# Editing a minibinder against a mycobacterial transcription antitermination regulator

The target was a transcription antitermination regulator from Mycobacterium.

Target sequence: MTQAHGYRPGEHRSRREIDLAIGVLMGVRRCSAQEALEVLVEAMRASGVGLGGVSRSLLSVISGDVEPTAACAAVAHWNAVLGLPSGRGC

Starting minibinder: VHHDDDFDYEDVYVEREGDYLYIYAIVRHKGKSYIFALEVNLKDPSDAHPYPYDYNAGELARHYRKLFRVFLRKLRKDPRYFYVYLALKKIFQ

Predicted starting complex, target first:
Amino acid sequence: MTQAHGYRPGEHRSRREIDLAIGVLMGVRRCSAQEALEVLVEAMRASGVGLGGVSRSLLSVISGDVEPTAACAAVAHWNAVLGLPSGRGC
Amino acid sequence: VHHDDDFDYEDVYVEREGDYLYIYAIVRHKGKSYIFALEVNLKDPSDAHPYPYDYNAGELARHYRKLFRVFLRKLRKDPRYFYVYLALKKIFQ
Repeated sequence: MTQAHGYRPGEHRSRREIDLAIGVLMGVRRCSAQEALEVLVEAMRASGVGLGGVSRSLLSVISGDVEPTAACAAVAHWNAVLGLPSGRGC
Repeated sequence: VHHDDDFDYEDVYVEREGDYLYIYAIVRHKGKSYIFALEVNLKDPSDAHPYPYDYNAGELARHYRKLFRVFLRKLRKDPRYFYVYLALKKIFQ
């Protein structure tokens, strides 16, 4: 099947980034998918950024390709939590 | 007993991604967090789709109507999205 559909009822359009972020956290924290989701929830709470934003910010921080317009609070949260140097991508 | 039916709504977040608006509710149950989302097409709000983020969300399916009321309340208070609230209340009552 081609990827021509792109969207189905009941699926979040940012679902891919959220699932990738969960996978990253499962690997980094060696935890379950549910435990990774709890980490994302804490990131939402700490940064004030929604689930899609914290997920994309995590992926950007991990890949080292942080856009200048990225959610700065979420990026700062991930840098602190993951022990990474700040100022990446700027 | 009745603790199994108790759900606490912690926070509601609103996030825009292009033409889509996402409203997230964090719900706690038995010490676990669940995320429910409403995805709204800003070009056609009647094309709105509720979904749980699904790792454990099946347990919460019977609460979708209450969650939609939370989402509607959040939208009603935001002047940028009041037209979305008006379109959606016809669907969620």

All structures and binding outcomes here were computed, not measured.

## Y22W/Y24D/E39Y

The first candidate, Y22W/Y24D/E39Y, was a far better predicted binder than the start. On the binder's second strand, Y22 had rested on target H12, whereas W22 lay against helical residues S14, R15 and I18, a plausible seat for a broad ring. Y24 had contacted target H12, M44 and L51; the shorter D24 instead hydrogen-bonded to the L51 backbone. On the third strand, Y39 met target E11 and H12, where E39 had met Y7. The edits' shares could not be separated here, and all three passed into the new incumbent.

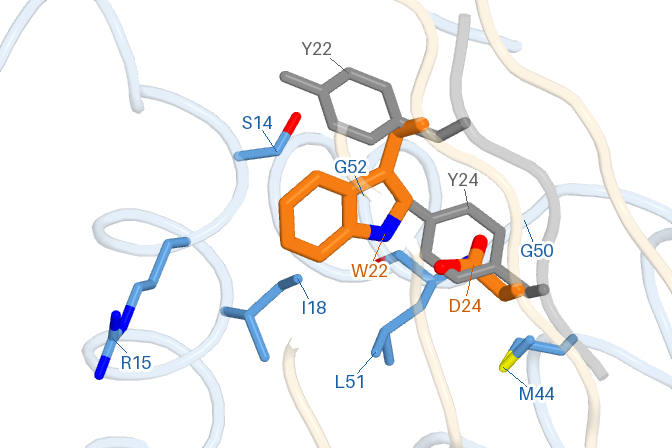
Y24D and Y22W near target S14, R15, I18, M44 and L51, with old side chains gray, new ones orange and target residues blue. Throughout, dashed lines are the polar contacts of just the one model drawn; some don't hold up in repeat predictions, and the text doesn't count them.

## Y13F/D24Y/S33I

With Y13F/D24Y/S33I, predicted affinity was lower. Y13, on the first strand, had hydrogen-bonded to the target's M44 backbone and covered its G48–G50 loop; F13, lacking the hydroxyl, kept only packing on M44. Y24 still bonded to target L51, but I33, on the third strand, lost serine's hydrogen bonds to target E38. The binder shifted, no single edit could be blamed, and the incumbent stayed.

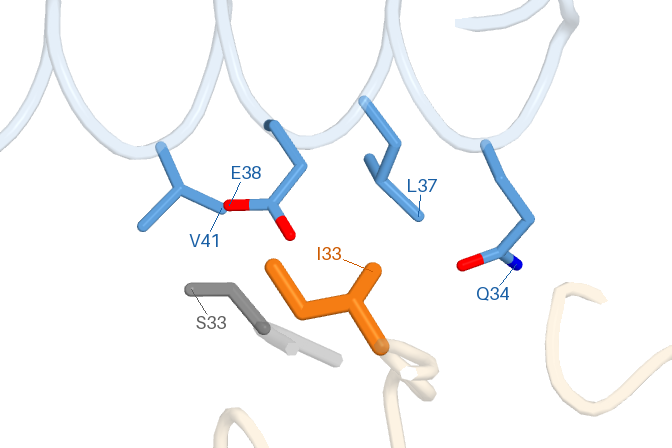
S33I beside target Q34, L37, E38 and V41.

## D24Y

D24Y alone weakened the modelled interaction. Tyrosine kept the bond to the target's L51 backbone and added packing there, but binder Y13 lost target G48 and V49, and binder D11 lost its salt bridge to target R45. The larger ring may have disturbed how its neighbours sat, and it was dropped.

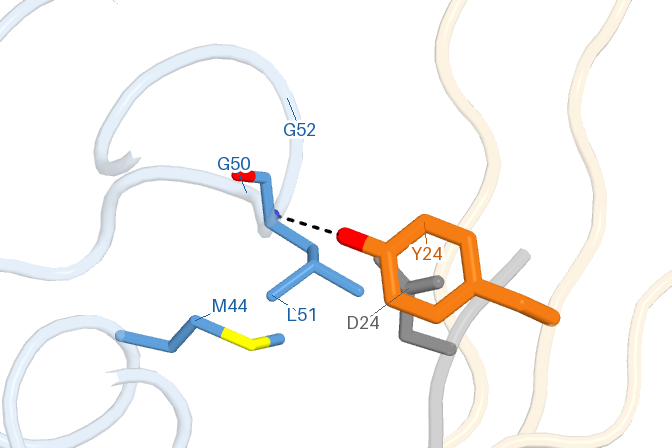
D24Y near target M44, G50, L51 and G52.

## Y13F/D24Y/H29F

The Y13F/D24Y/H29F candidate was predicted to bind far worse. F13 made no lasting contact, and Y24 lay against target M44 and L51 without the backbone bond. Binder E15 also lost target G52 and G53. Position 29, on the second strand, had no stable contact as either residue. A loosened hold on the target's glycine-rich stretch seemed the likeliest cause, and none of the edits was kept.

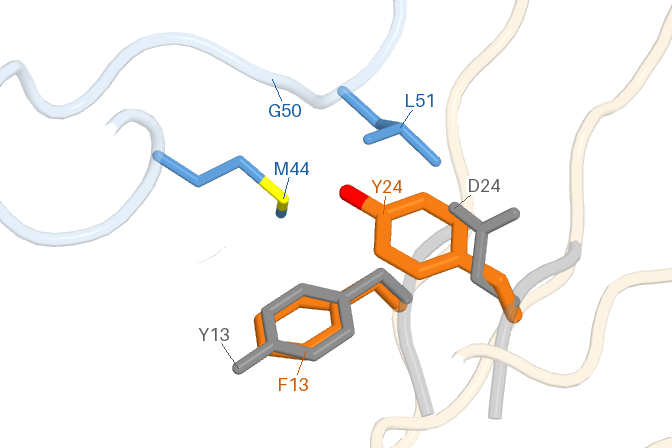
Y13F and D24Y near target M44, G50 and L51, with the old binder laid onto the new pose.

## Y39E

Reverting with Y39E left predicted affinity about unchanged. Glutamate gave up tyrosine's contacts with target E11 but hydrogen-bonded to neighbouring H12. This suggested that the first candidate's gain came mainly from positions 22 and 24. The incumbent retained Y39.

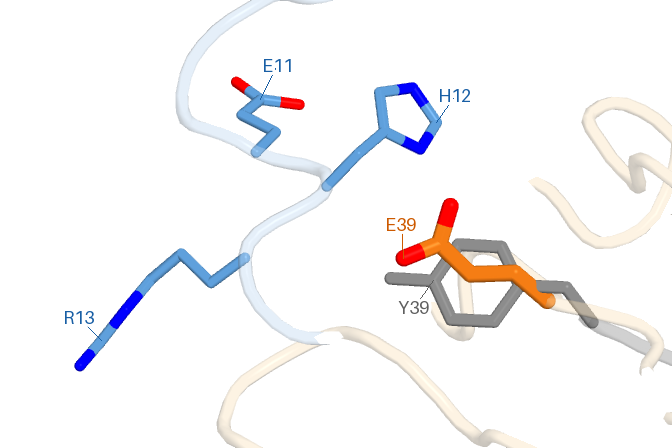
Y39E beside target E11, H12 and R13.

## Y39P

The predicted effect of Y39P was also neutral. Proline still leaned on target E11, though it lost the backbone hydrogen bond and the contact with H12. Since even a residue ill suited to strands was tolerated, this position appeared undemanding. Y39 stayed.

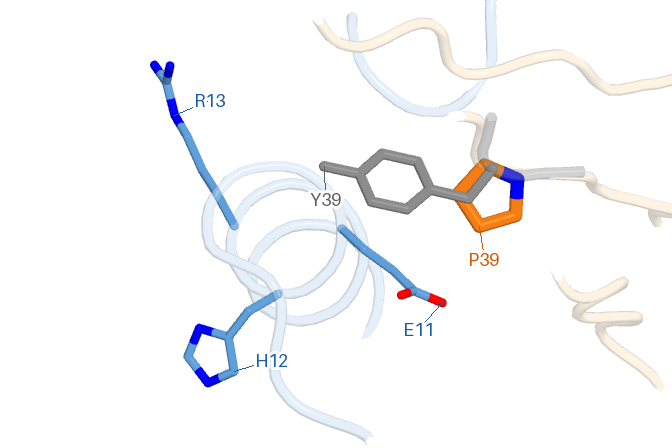
Y39P beside target E11, H12 and R13.

## E15D/S33I/Y39E

E15D/S33I/Y39E gave a poorer predicted binder and was set aside. From the first strand, E15 had reached the backbone of target G52 and G53, at the start of a helix, where exposed amide groups typically welcome a carboxylate. Aspartate, a carbon shorter, only grazed target G50. I33 kept packing on target V41 but lost the bonds to Q34 and E38, while E39 rested on target H12. As Y39E alone had been neutral, the other edits were the likelier causes.

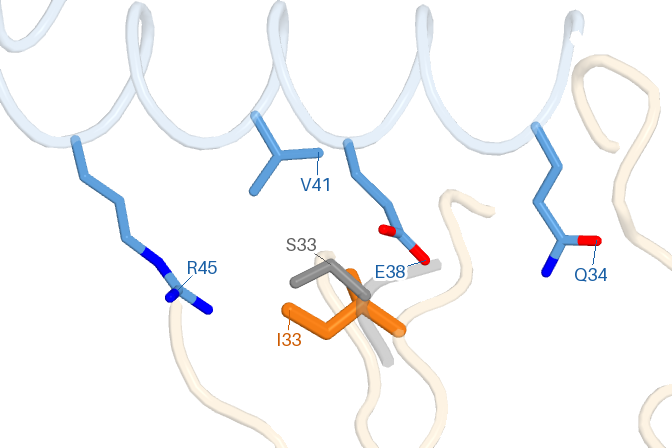
S33I near target Q34, E38, V41 and R45.

## D11Q/S33H/D54Y

D11Q/S33H/D54Y was predicted to bind about as well as the incumbent, which stayed. Removing the charge at loop position 11 ended its salt bridge with target R45. H33 lost serine's bond to target Q34 but, unlike isoleucine, kept hydrogen bonding to E38 and added a bond to R45. Loop position 54 had no lasting contact before or after. Gains and losses may have cancelled.

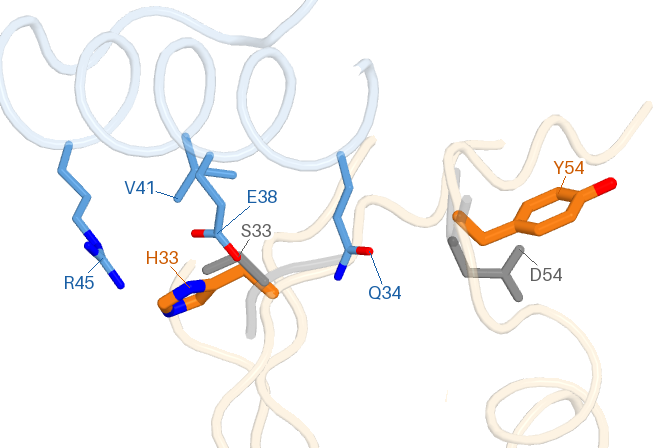
S33H and D54Y, with target Q34, E38, V41 and R45.

## A25L

A25L raised predicted affinity and gave the next incumbent. Neither alanine nor leucine at this second-strand position made steady contact with the target. Next door, binder D24 gained packing on target M44 and L51, while binder D11 and I26 lost R45. Adjacent strand residues usually face opposite ways, so leucine may have filled space behind the binding face and adjusted the sheet.

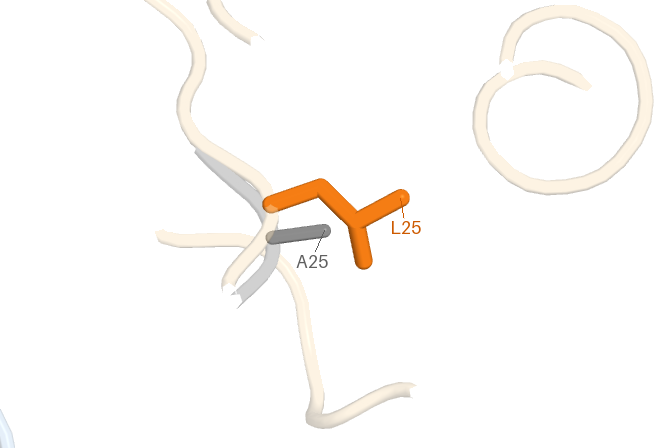
A25L, with no target residue close enough to be drawn.

## D24Y

On the L25 background, D24Y made the modelled interaction far weaker. Tyrosine reproduced aspartate's contacts with target M44 and L51, backbone bond included, so the local contacts did not explain the loss. However, the binder moved, and its Y13 came off target G48, V49 and G50. Again the ring's cost seemed to fall on a neighbour, and D24 stayed.

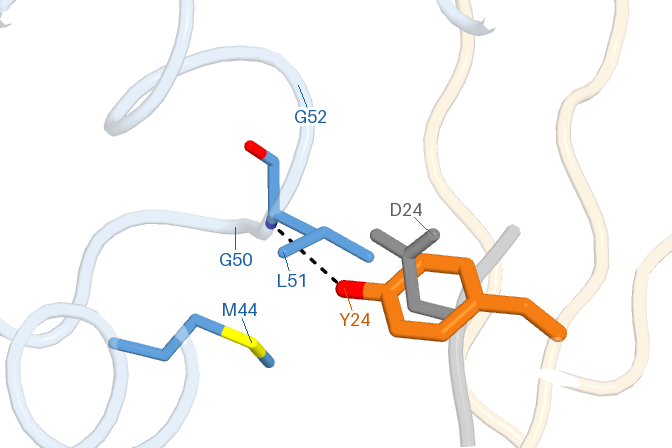
D24Y beside target M44, G50, L51 and G52.

## S46A

S46A made no real difference to predicted binding. This loop serine had only brushed target Q3, so alanine had little to lose. The edit was not carried forward.

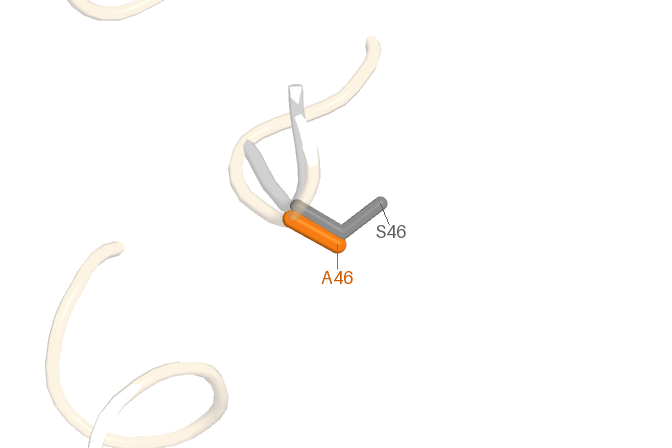
S46A, with no target residue near enough to show.

## E15R

Predicted affinity was far lower with E15R. Arginine lost glutamate's packing on target G50 and G52 and its bonds to the G52 and G53 backbone, and it brought a positive charge close to target R56. Together with the aspartate candidate, this suggested a site needing both negative charge and sufficient reach. E15 stayed.

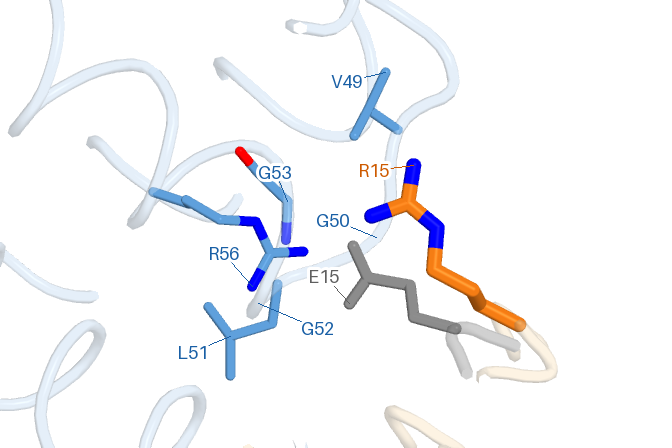
E15R near target V49 through G53 and R56.

## I91D

With I91D, the modelled interaction held roughly steady. Neither residue at this position in the binder's second helix engaged the target consistently. Binder S33 lost a backbone bond to target E38 at no evident cost, and the incumbent stood.

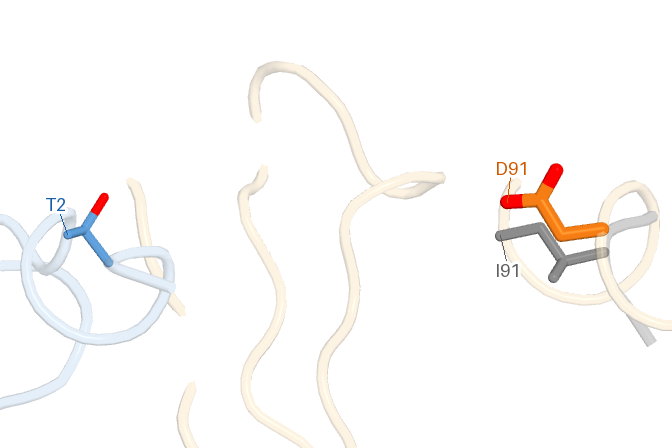
I91D near target T2.

## H49F

H49F was neither a better nor a poorer predicted binder. The fourth-strand histidine had only skimmed target H12, and phenylalanine found no lasting partner for its hydrophobic ring. It was not kept.

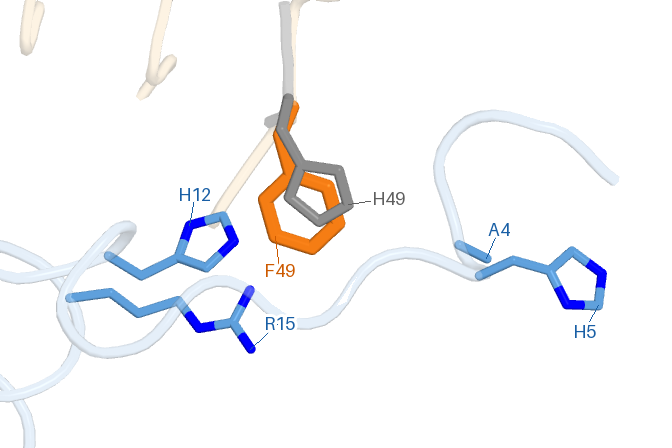
H49F near target A4, H5, H12 and R15.

## H49Q

H49Q likewise had little predicted effect. Polar glutamine also lost the faint contact with target H12, suggesting that position 49 contributed little here. Histidine remained.

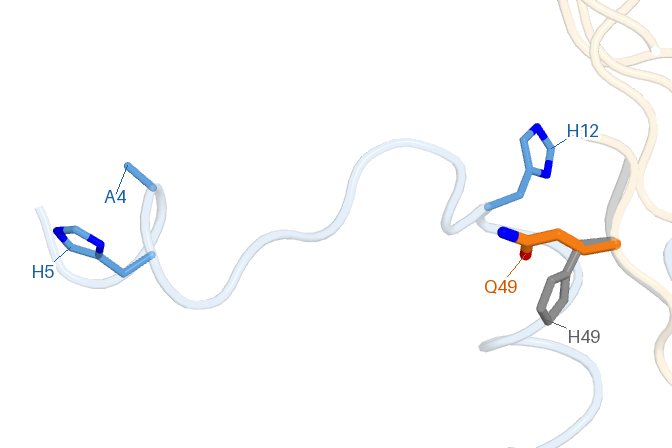
H49Q near target A4, H5 and H12.

## Y53Q

The predicted effect of Y53Q was negative. From the fourth strand, Y53 had covered a hydrophobic patch of target I18, L37 and L51; glutamine left it and scarcely reached target R15. The binder shifted, and its W22 lost target S14 and I18. The ring probably both buried that patch and steadied the orientation, and the incumbent kept it.

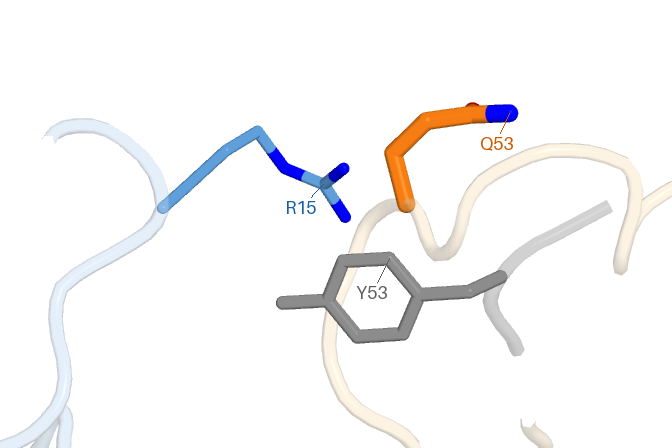
Y53Q near target R15, with the old binder laid onto the new pose.

## Y34A

Y34A strengthened the modelled interaction and became the incumbent. The third-strand tyrosine had pressed against target Q34, whereas alanine made only glancing contact with target L37. Binder K32 now lay against Q34, binder R28 formed a salt bridge with target E38, and binder Y53 reached target I22. Lost contacts with target V49 and S14 were apparently affordable. Removing bulk may have let this side of the sheet settle against the target's helices.

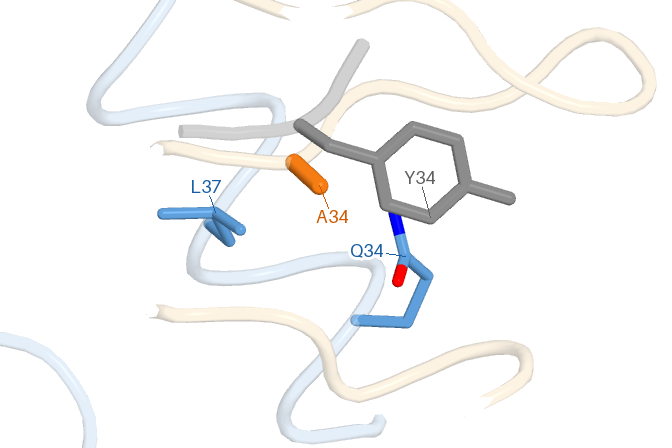
Y34A beside target Q34 and L37.

## Y13F/W22H/D24Y

Y13F/W22H/D24Y was predicted to bind about as well as the incumbent and did not replace it. H22 gave up tryptophan's packing, retaining only a faint touch on target S14, and Y24 kept packing on target L51 but lost M44 and the backbone bond. The contacts did not explain why these losses were tolerated. Unlike in earlier D24Y candidates, though, position 13 kept its cover of target G48–G50, even as phenylalanine. The smaller H22, or the A34 background, may have helped accommodate Y24.

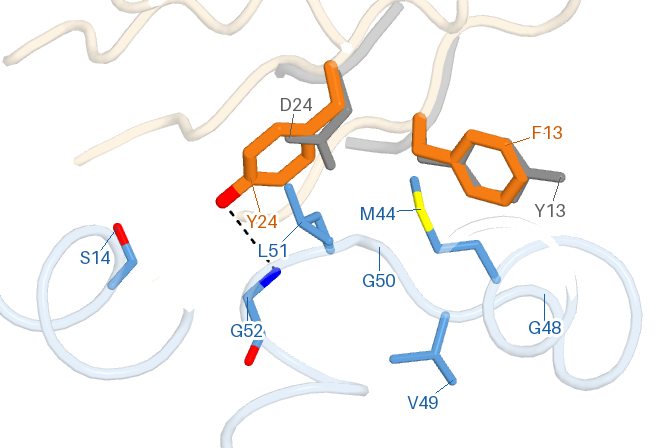
Y13F and D24Y near target S14, M44 and G48 through G52.

## The final design

The best design carried Y22W/Y24D/A25L/Y34A/E39Y. It was a far better predicted binder than the start, with a confidently modelled interface.

Final sequence: VHHDDDFDYEDVYVEREGDYLWIDLIVRHKGKSAIFALYVNLKDPSDAHPYPYDYNAGELARHYRKLFRVFLRKLRKDPRYFYVYLALKKIFQ

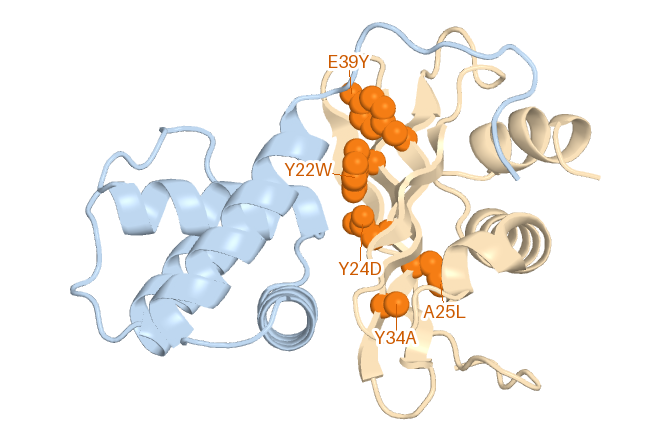
The final complex, with the target pale blue, the binder pale orange and side chains that differ from the start as orange spheres.

## What this target wants

The predictions favored a sheet laid across the target's helices and glycine-rich loop. The clearest preferences were glutamate at binder position 15, reaching the target's G52/G53 backbone, and a large hydrophobic ring, Y53, over target I18, L37 and L51. Compact D24 suited the L51 backbone, with an aromatic at position 13 covering target G48–G50. W22 against target S14, R15 and I18 accompanied the large early gain, though its own worth was never isolated.

Binder I26 and I35 supplied hydrophobic packing on target V41 and M44, but were never varied. Position 33 appeared to suit a side chain able to hydrogen-bond to target E38. Leucine at 25 and alanine at 34 improved predicted binding, probably indirectly, while binder positions 39, 46, 49 and 91 tolerated the changes tried.

The predictions argued against positive charge at binder position 15 and against glutamine in place of Y53. Aspartate at 15 and isoleucine at 33 were suspect, though tested only in combinations. Tyrosine at 24 was generally unfavorable, tolerated only with Y13F and W22H on the final background.